Fitting an antibody to a YCII-related protein

How should a binder cover a surface where charged and oily side chains sit side by side? On the YCII-related domain-containing protein from Dothideomycetes, the site in question is a helical stretch with neighbouring loops, mixing leucine and methionine with arginine, lysine and acids. Burying nonpolar surface usually pays, while stripping water from a charge has a cost.

The target sequence: MSQKHEWMVILPDNTGALDKRMAVRQQHLSNLKPDADSGFWVLGGAMLEDVPKEGSPLKISGSVMMALASSKEEVLEKIKKDIYAGEGVWDMDKIQIFPFKSAIRSAL

The starting antibody Fv: VH: QITLKESGPTLVKPTQTLTLTCTFSGFSLTTPGAGVSWIRQPPGKALEWLALIYLDDSKFNNPSLKSRLTVTKDTSKNQVVLTMTNMDPVDTATYYCARQIEFGPPDYWGQGTLVTVSS VL: DIQMTQSPSSLSTSVGDRVTITCRASQGIFIFLAWYQQKPGKAPKLLIYEATRLRSGVASRFSGSGSGTDFTFTISSLQPEDVATYFCQQYFDNNETFGQGTKLEIK

The predicted pose of the binder on its target:
Amino acid sequence: MSQKHEWMVILPDNTGALDKRMAVRQQHLSNLKPDADSGFWVLGGAMLEDVPKEGSPLKISGSVMMALASSKEEVLEKIKKDIYAGEGVWDMDKIQIFPFKSAIRSAL
Amino acid sequence: QITLKESGPTLVKPTQTLTLTCTFSGFSLTTPGAGVSWIRQPPGKALEWLALIYLDDSKFNNPSLKSRLTVTKDTSKNQVVLTMTNMDPVDTATYYCARQIEFGPPDYWGQGTLVTVSS
Amino acid sequence: DIQMTQSPSSLSTSVGDRVTITCRASQGIFIFLAWYQQKPGKAPKLLIYEATRLRSGVASRFSGSGSGTDFTFTISSLQPEDVATYFCQQYFDNNETFGQGTKLEIK
Repeated sequence: MSQKHEWMVILPDNTGALDKRMAVRQQHLSNLKPDADSGFWVLGGAMLEDVPKEGSPLKISGSVMMALASSKEEVLEKIKKDIYAGEGVWDMDKIQIFPFKSAIRSAL
Repeated sequence: QITLKESGPTLVKPTQTLTLTCTFSGFSLTTPGAGVSWIRQPPGKALEWLALIYLDDSKFNNPSLKSRLTVTKDTSKNQVVLTMTNMDPVDTATYYCARQIEFGPPDYWGQGTLVTVSS
Repeated sequence: DIQMTQSPSSLSTSVGDRVTITCRASQGIFIFLAWYQQKPGKAPKLLIYEATRLRSGVASRFSGSGSGTDFTFTISSLQPEDVATYFCQQYFDNNETFGQGTKLEIK
């Protein structure tokens, strides 16, 4: 049986991608749901240029995700099928995927 | 300080078109990701989201009211206008405009205006 | 449409009591859930966003928890000024929807 491991995924946006990100965000999140429900994606969110200011738009620079998967290749295949990859939101040349081992995980 | 205020008629006859204006201050639609939404509440009932508009003229309408709603903006006047056609007594509600930042819920609300639809 | 179901529809309890209101989404909405307080004749007031984050200036007795489909709103010690109707709201998709509300009273 393949053992599952944690994978930290850093996904910088292409320069000027905010308009594209906004345009397809709803589809991106909806398409993530099956993999989030099954426990493949266990963390996901926007990477920011600065801390959020309440009531101000986020300064989004990319995505950070964590997968529970048996291989790096499995994670990369999910990323390549994402609408953010296909629409040019993510800079596919700058993706970073690290094997990870959680020591602390707390709900917000 | 962020404020929003709804203005327009308070009494409308069935079949008429309602036009409401949201005038706001303390923020501008020229800020990327800033938007204005419209929400209504029939007396004693749940809130119903109607529409949202952003700087780039991206517009989202409640699909159950799709053909009846038009939302437009005048960025220089800090105004957003809701137009709702073919009004019916069931559309009697308090109508609110609110600021809504991208990826967030409506966070600053106007005081609301009660619109009554009757003969 | 994502349907939001609140429970209970009304609640009557005493000052100092812990109040719990639940909200269930008909499909997963991740953390895109807000809680509002509305007093008669007033606009809703946003208390909590992103399911758990307390808005600046809101009293610390208010809290939220949950993600996905099941969400909880808590008042740790009810105060007289908390008499109001409370709503949850999803803002996950482009057709945002509200729960039907929970009317909270002091007996």

All structures and outcomes here are computed rather than measured. Each step mutates the template, meaning the best design so far, and is compared with it. Antibody residues are marked heavy or light and numbered sequentially along each chain; the others belong to the target.

Step 1. Light Phe32 in CDR-L1 rests against the target's Arg25 and Leu29, while light Asp93 in CDR-L3 grazes Gln26. What happens on mutating light Phe32 to Leu and light Asp93 to Glu?

Prediction: binding is weaker, and the template stays. The complex cannot be modelled reliably. Leucine may cover the helix less well than a flat ring, but either mutation could be responsible.

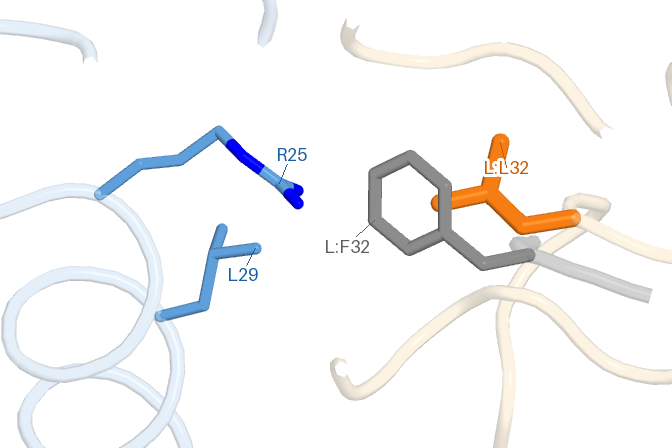
Light Phe32 to Leu beside Arg25 and Leu29, with the old side chain gray, the new one orange and target residues blue. Each close-up shows one of several predicted models, with close polar atoms joined by dashes; the discussion ignores those that don't recur across predictions.

Step 2. What about light Asp93 to His alone, at that same glancing contact with Gln26?

Prediction: a loss, so aspartate remains. There is no dependable structure to explain it, though a ring may fit poorly in this part of the loop.

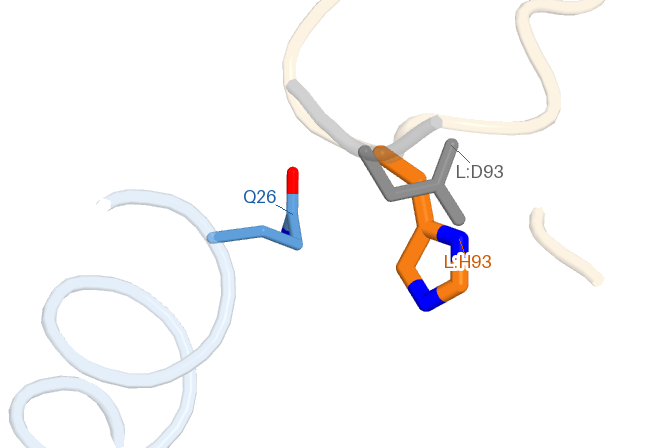
Light Asp93 to His, next to the target's Gln26.

Step 3. In CDR-H3, heavy Ile101 lies against Pro57, and heavy Phe103 against Arg25 and Ile60. How do heavy Ile101 to Pro and heavy Phe103 to Gly fare together?

Prediction: the pair binds more weakly and is dropped. Its placement on the target is uncertain. Proline restricts the backbone, while glycine loosens it and removes a side chain, so both loop shape and packing could suffer.

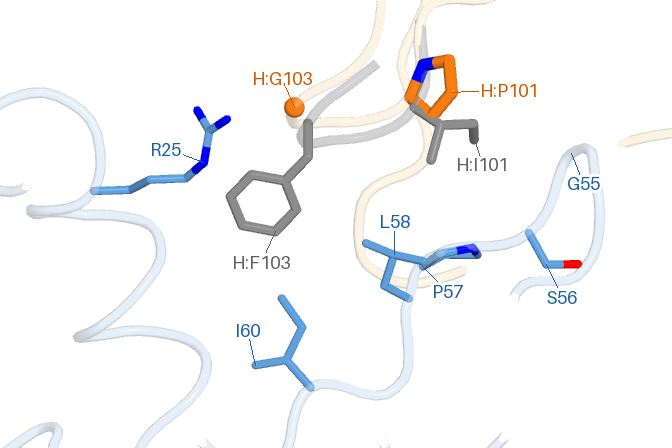
Heavy Ile101 to Pro and heavy Phe103 to Gly, with target residues including Arg25, Pro57 and Ile60.

Step 4. Light Asn94 in CDR-L3 sits against Gln26. What does light Asn94 to Ser do?

Prediction: it weakens binding, and the template is unchanged. The new contacts cannot be read with confidence. Serine is still polar, but may be too short to meet Gln26 as the amide does.

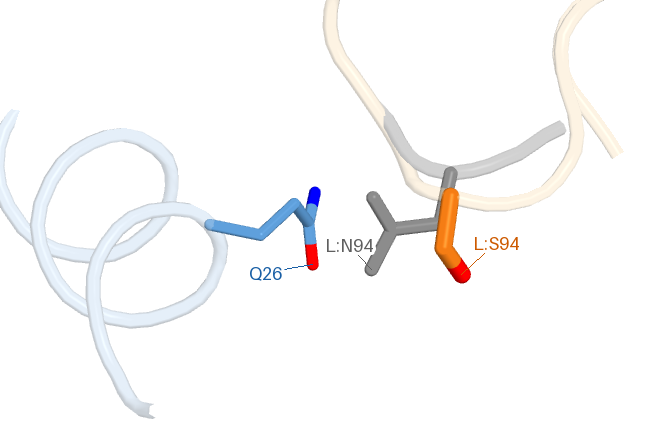
Light Asn94 to Ser, beside the target's Gln26.

Step 5. Heavy Glu102 in CDR-H3 touches Met22. What follows from heavy Glu102 to Phe?

Prediction: binding is stronger, and this becomes the template. The ring contacts Leu18, Arg21, Met22, Arg25 and Ile60. Nonpolar side chains and the hydrocarbon stems of arginines probably make a better home for a ring than for an acid. Nearby, heavy Phe103 shifts from Ile60 to Ala46 and Leu58, and heavy Asp56 now lies close to the similarly charged Asp19. The light chain gives up contacts with Leu32 and Leu108.

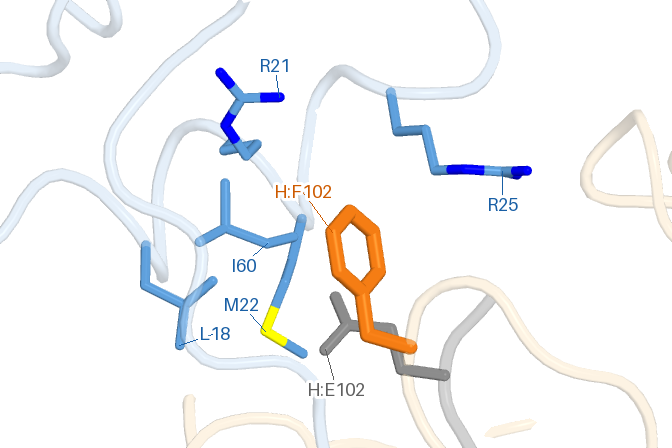
Heavy Glu102 to Phe among the target's Leu18, Arg21, Met22, Arg25 and Ile60.

Step 6. The backbone of light Gly28 in CDR-L1 hydrogen-bonds to Lys33. How does light Gly28 to Thr compare?

Prediction: a large loss, so glycine stays. No reliable binding arrangement emerges. Glycine can adopt backbone angles that a branched residue resists, and the loop may need these to reach Lys33.

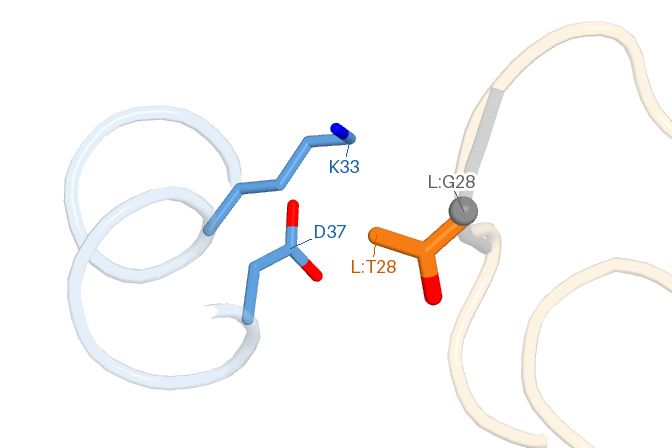
Light Gly28 to Thr, near the target's Lys33 and Asp37.

Step 7. Light Phe92 in CDR-L3 presses against Leu29 and Lys33, and its backbone hydrogen-bonds to Arg25. What comes of light Phe92 to Trp?

Prediction: binding is far weaker, and the mutation is set aside. With no trustworthy model of the complex, one can only suggest that the larger ring crowds the helix and displaces the backbone.

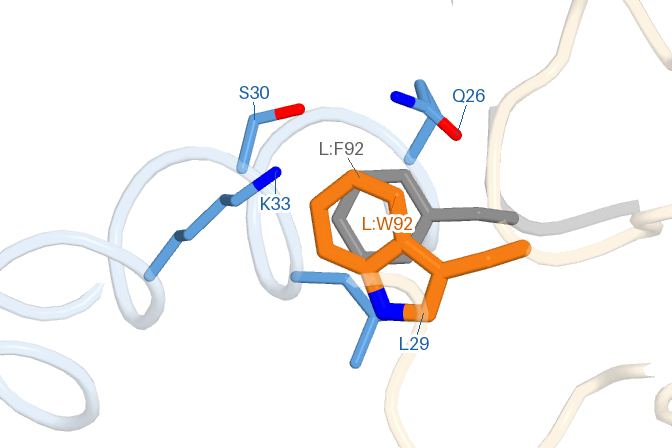
Light Phe92 to Trp, with the target's Gln26, Leu29, Ser30 and Lys33.

Step 8. Light Tyr49, a framework residue, just brushes Glu54. What is the effect of light Tyr49 to Leu?

Prediction: weaker binding, so tyrosine is retained. Leucine makes no lasting target contact, although light Arg55 gains a salt bridge to Glu54 and light Ile31 meets Leu108. Tyrosine's reach and hydroxyl, or its support of neighbouring loops, may be worth more than those additions.

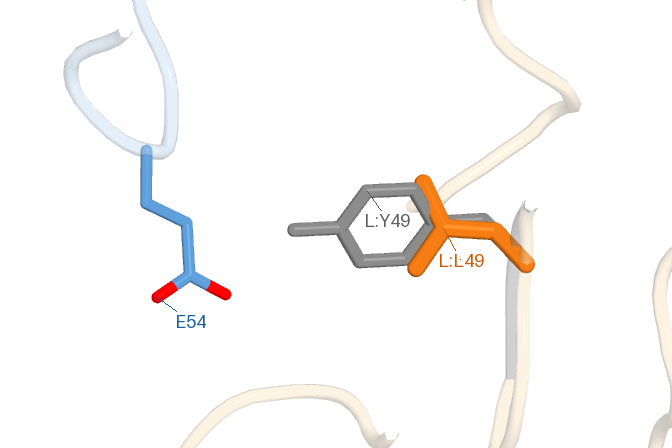
Light Tyr49 to Leu, near the target's Glu54.

Step 9. Heavy Phe103 now rests on Ala46 and Leu58. What happens with heavy Phe103 to Glu?

Prediction: a large gain, carried forward as the new template. Glutamate lies against Arg25 and Leu58 and forms a salt bridge with Arg25, while light Tyr49 gains a hydrogen bond to Glu54. The likely advantage is that heavy Phe102 already covers part of Arg25, and an adjacent acid can satisfy its charge as another ring cannot.

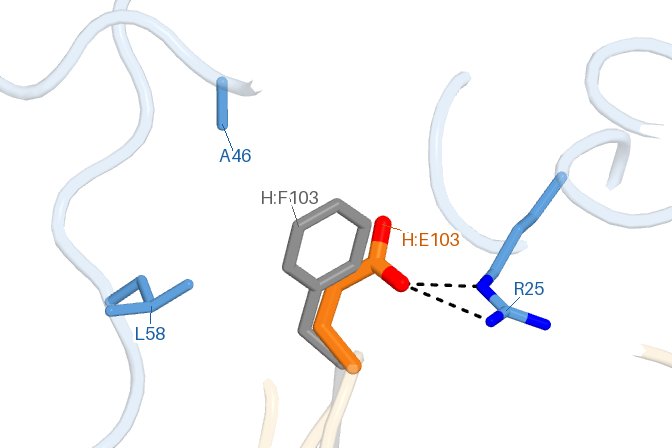
Heavy Phe103 to Glu, with the target's Arg25, Ala46 and Leu58.

Step 10. In CDR-H2, heavy Leu55 has no consistent target contact, and heavy Asp56 sits against Asp19. What do heavy Leu55 to Tyr and heavy Asp56 to Asn bring?

Prediction: binding strengthens, and both join the template. Each new residue hydrogen-bonds to Asp19; the tyrosine also touches Met22, and the asparagine stays against Asp19. Relief of charge repulsion and the added contacts could both help, but their shares cannot be separated.

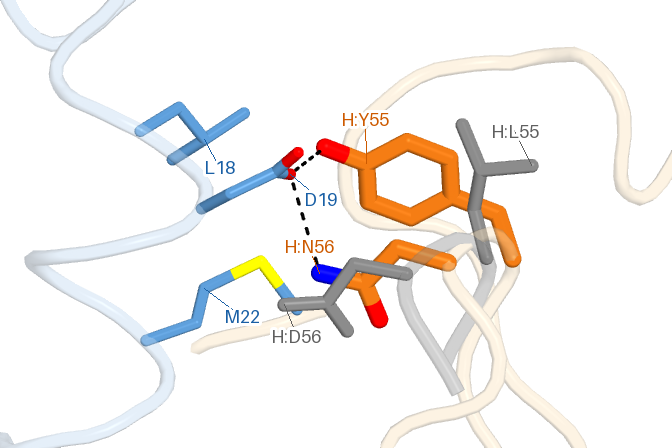
Heavy Leu55 to Tyr and heavy Asp56 to Asn, beside the target's Leu18, Asp19 and Met22.

Step 11. Heavy Tyr54 in CDR-H2 leans on Met22, and heavy Asp107 in CDR-H3 skims Gly55. What about heavy Tyr54 to Pro with heavy Asp107 to Gln?

Prediction: little change, so the template stands. Proline still meets Met22, and glutamine grazes Glu54 and Gly55. Heavy Tyr55 adds packing against Leu18 and Asp19, and heavy Phe60 against Met22, while light Tyr49 loses its hydrogen bond. These shifts may offset one another.

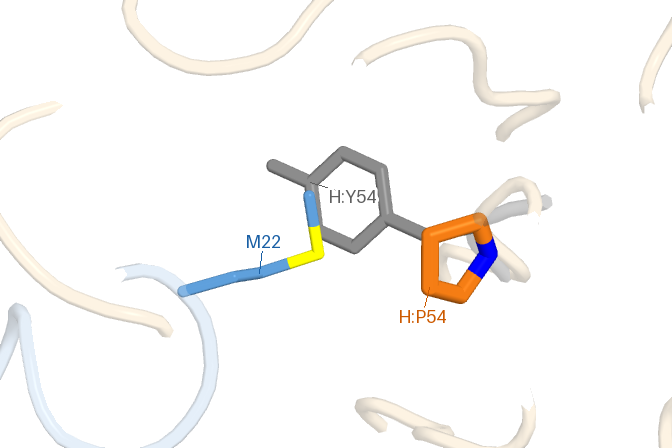
Heavy Tyr54 to Pro, next to the target's Met22.

Step 12. Light Arg55 in CDR-L2 scarcely reaches Glu54, and light Asp93 now rests against Gln26. How do light Arg55 to Asn and light Asp93 to Gln compare?

Prediction: binding is about the same, and neither is kept. Glutamine preserves the Gln26 contact, while asparagine has no steady partner. Heavy Ile2 reaches Gly55 and heavy Tyr55 reaches Leu18, but heavy Ile101 leaves the target's Ser56, and light Tyr49 and light Ser56 lose their hydrogen bonds to Glu54. The exchange seems roughly even.

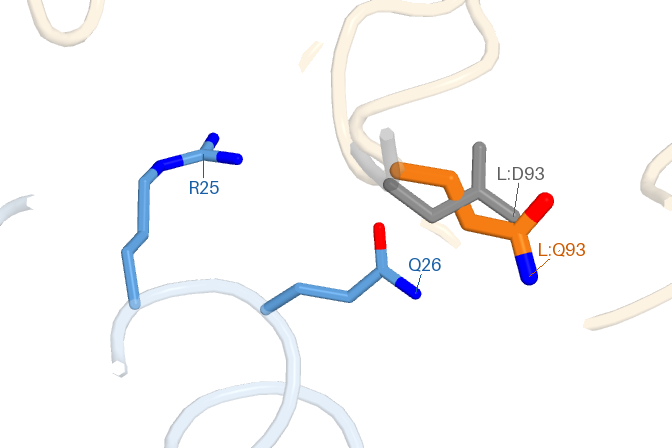
Light Asp93 to Gln, with the target's Arg25 and Gln26.

Step 13. Heavy Thr31 in CDR-H1 touches Pro57. What does heavy Thr31 to Glu change?

Prediction: no clear gain or loss, and threonine stays. Glutamate also touches Pro57 but finds no charged partner, which may be why it adds nothing. The light Tyr49 hydrogen bond and the contact of heavy Ile101 with the target's Ser56 drop out.

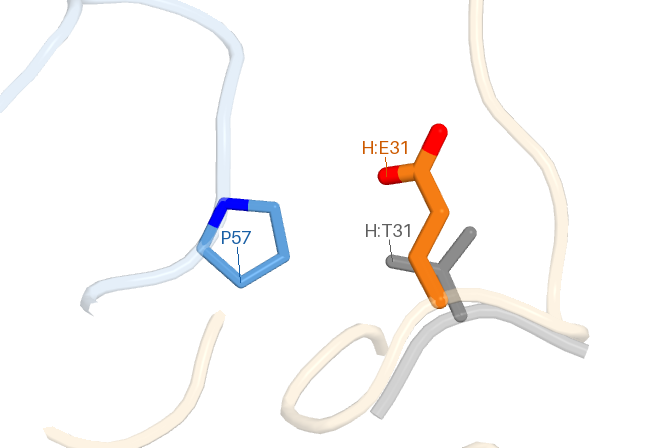
Heavy Thr31 to Glu, beside the target's Pro57.

Step 14. Heavy Phe102 sits among Leu18, Arg21, Met22, Arg25 and Ile60. How does heavy Phe102 to Tyr fare?

Prediction: binding holds level, leaving the template as it is. Tyrosine keeps these contacts except Arg21, suggesting that the ring matters and the hydroxyl adds little. Elsewhere, heavy Ile101 meets Gly55 and light Tyr49 settles against Glu54, while heavy Thr31 leaves Pro57.

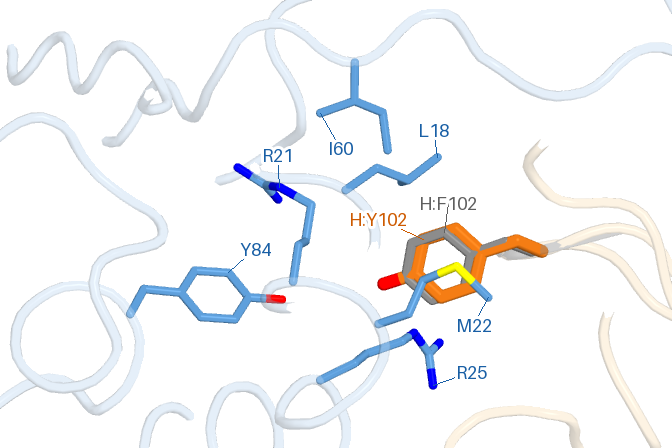
Heavy Phe102 to Tyr among the target's Leu18, Arg21, Met22, Arg25, Ile60 and Tyr84.

Step 15. Light Arg55 has only its faint contact with Glu54. What follows from light Arg55 to Ala?

Prediction: essentially unchanged binding, and the mutation is not adopted. Alanine makes no regular contact. Light Ser56 now lies against Glu54, but it and light Tyr49 lose their hydrogen bonds there, and heavy Ile101 leaves the target's Ser56. Those bonds appear to contribute little.

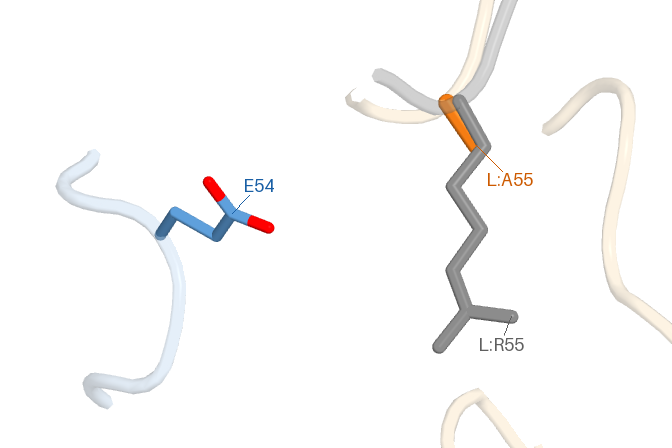
Light Arg55 to Ala, near the target's Glu54.

Step 16. What happens with heavy Phe102 to Val, replacing the ring that spans Leu18, Arg21, Met22, Arg25 and Ile60?

Prediction: binding weakens, so phenylalanine remains. Valine reaches only Met22. Backbone hydrogen bonds also vanish, from light Tyr91 and light Phe92 to Arg25 and from light Asn94 to Gln26. Being nonpolar is apparently not enough: a ring may both fill this space and help seat CDR-L3.

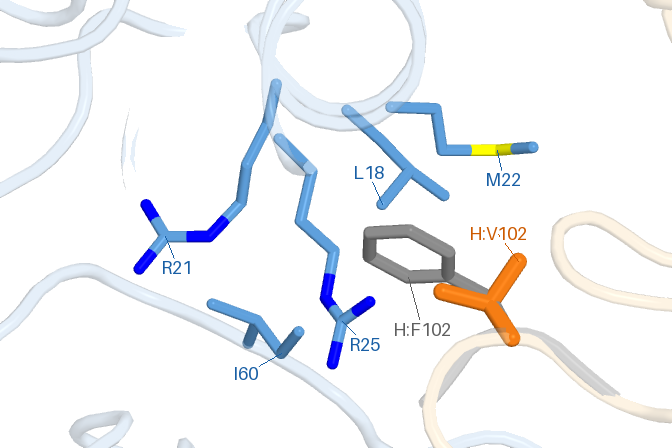
Heavy Phe102 to Val, with the target's Leu18, Arg21, Met22, Arg25 and Ile60.

Step 17. Heavy Asn56 touches and hydrogen-bonds to Asp19. What is the effect of heavy Asn56 to Lys?

Prediction: a tie with the template, which is retained. Lysine stays against Asp19 and forms a salt bridge; heavy Glu103 picks up Leu58, and light Phe30 loses Leu29. The cost of dehydrating and ordering a lysine may cancel the benefit of pairing charges.

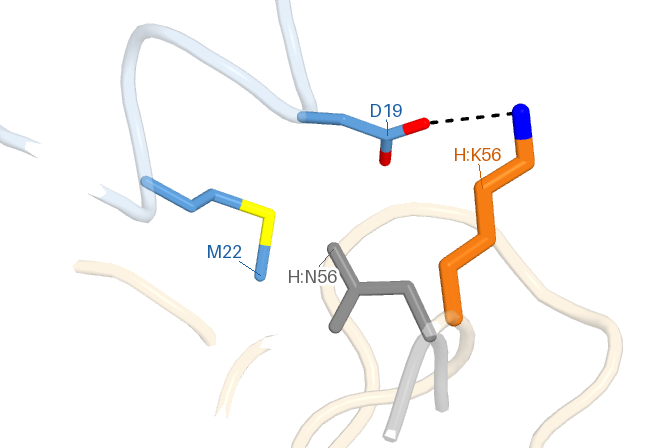
Heavy Asn56 to Lys, beside the target's Asp19 and Met22.

Step 18. Heavy Gln100 in CDR-H3 makes no persistent contact with the target. What does heavy Gln100 to Glu do?

Prediction: binding is much the same, and glutamine stays. Glutamate does not engage the target either, so its charge is probably too remote to matter.

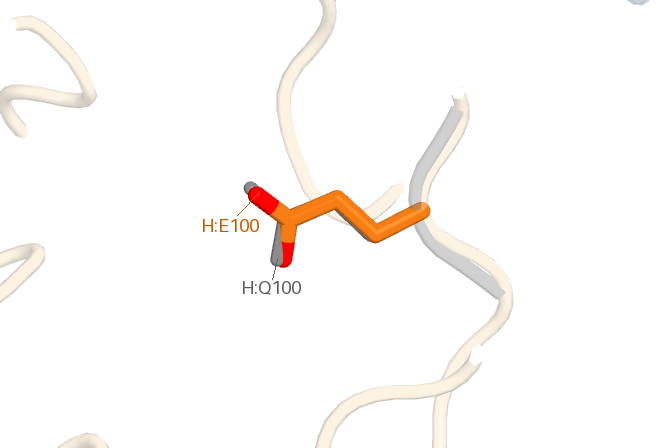
Heavy Gln100 to Glu, with no target residue near enough to show.

The best design overall is the template from step 10, carrying heavy Leu55 to Tyr, heavy Asp56 to Asn, heavy Glu102 to Phe and heavy Phe103 to Glu. Its predicted binding is far stronger than that of the start, and its interface is modelled with confidence.

Its sequence: VH: QITLKESGPTLVKPTQTLTLTCTFSGFSLTTPGAGVSWIRQPPGKALEWLALIYYNDSKFNNPSLKSRLTVTKDTSKNQVVLTMTNMDPVDTATYYCARQIFEGPPDYWGQGTLVTVSS VL: DIQMTQSPSSLSTSVGDRVTITCRASQGIFIFLAWYQQKPGKAPKLLIYEATRLRSGVASRFSGSGSGTDFTFTISSLQPEDVATYFCQQYFDNNETFGQGTKLEIK

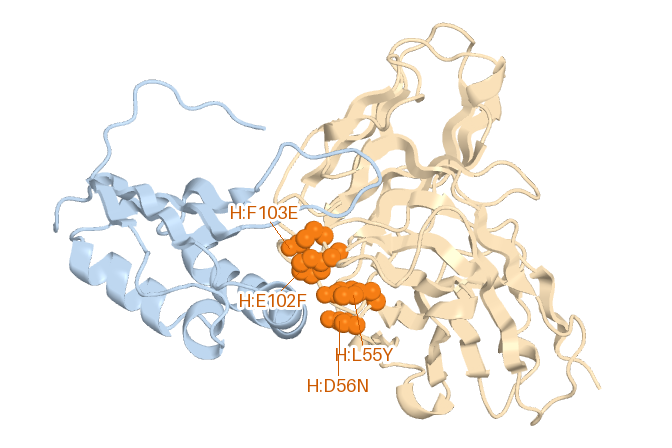
The final complex, with the target pale blue, the antibody pale orange and side chains that differ from the start as orange spheres.

So what does this target want from a binder? In CDR-H3, the predictions favor an aromatic ring, Phe or Tyr, at heavy 102 to cover the patch around Leu18, Met22 and Ile60, with glutamate at heavy 103 to pair with Arg25. The starting design has the same ring and acid in the opposite order, so placement matters. In CDR-H2, they favor tyrosine at heavy 55 together with a neutral or positive hydrogen-bond donor, Asn or Lys, at heavy 56 facing Asp19.

On the light chain, the predictions favor keeping light Gly28, light Phe92 and light Asn94 along the helix, and light Tyr49 near Glu54. Light Phe30 and light Phe32 also cover Leu29, though neither is tested alone. Heavy 31, heavy 100 and light 55 tolerate the replacements tried. The predicted losses argue against a small side chain at heavy 102, extra bulk at light 28 or light 92, and histidine at light 93. Acids, too, look best kept out of the nonpolar patch, and probably away from Asp19.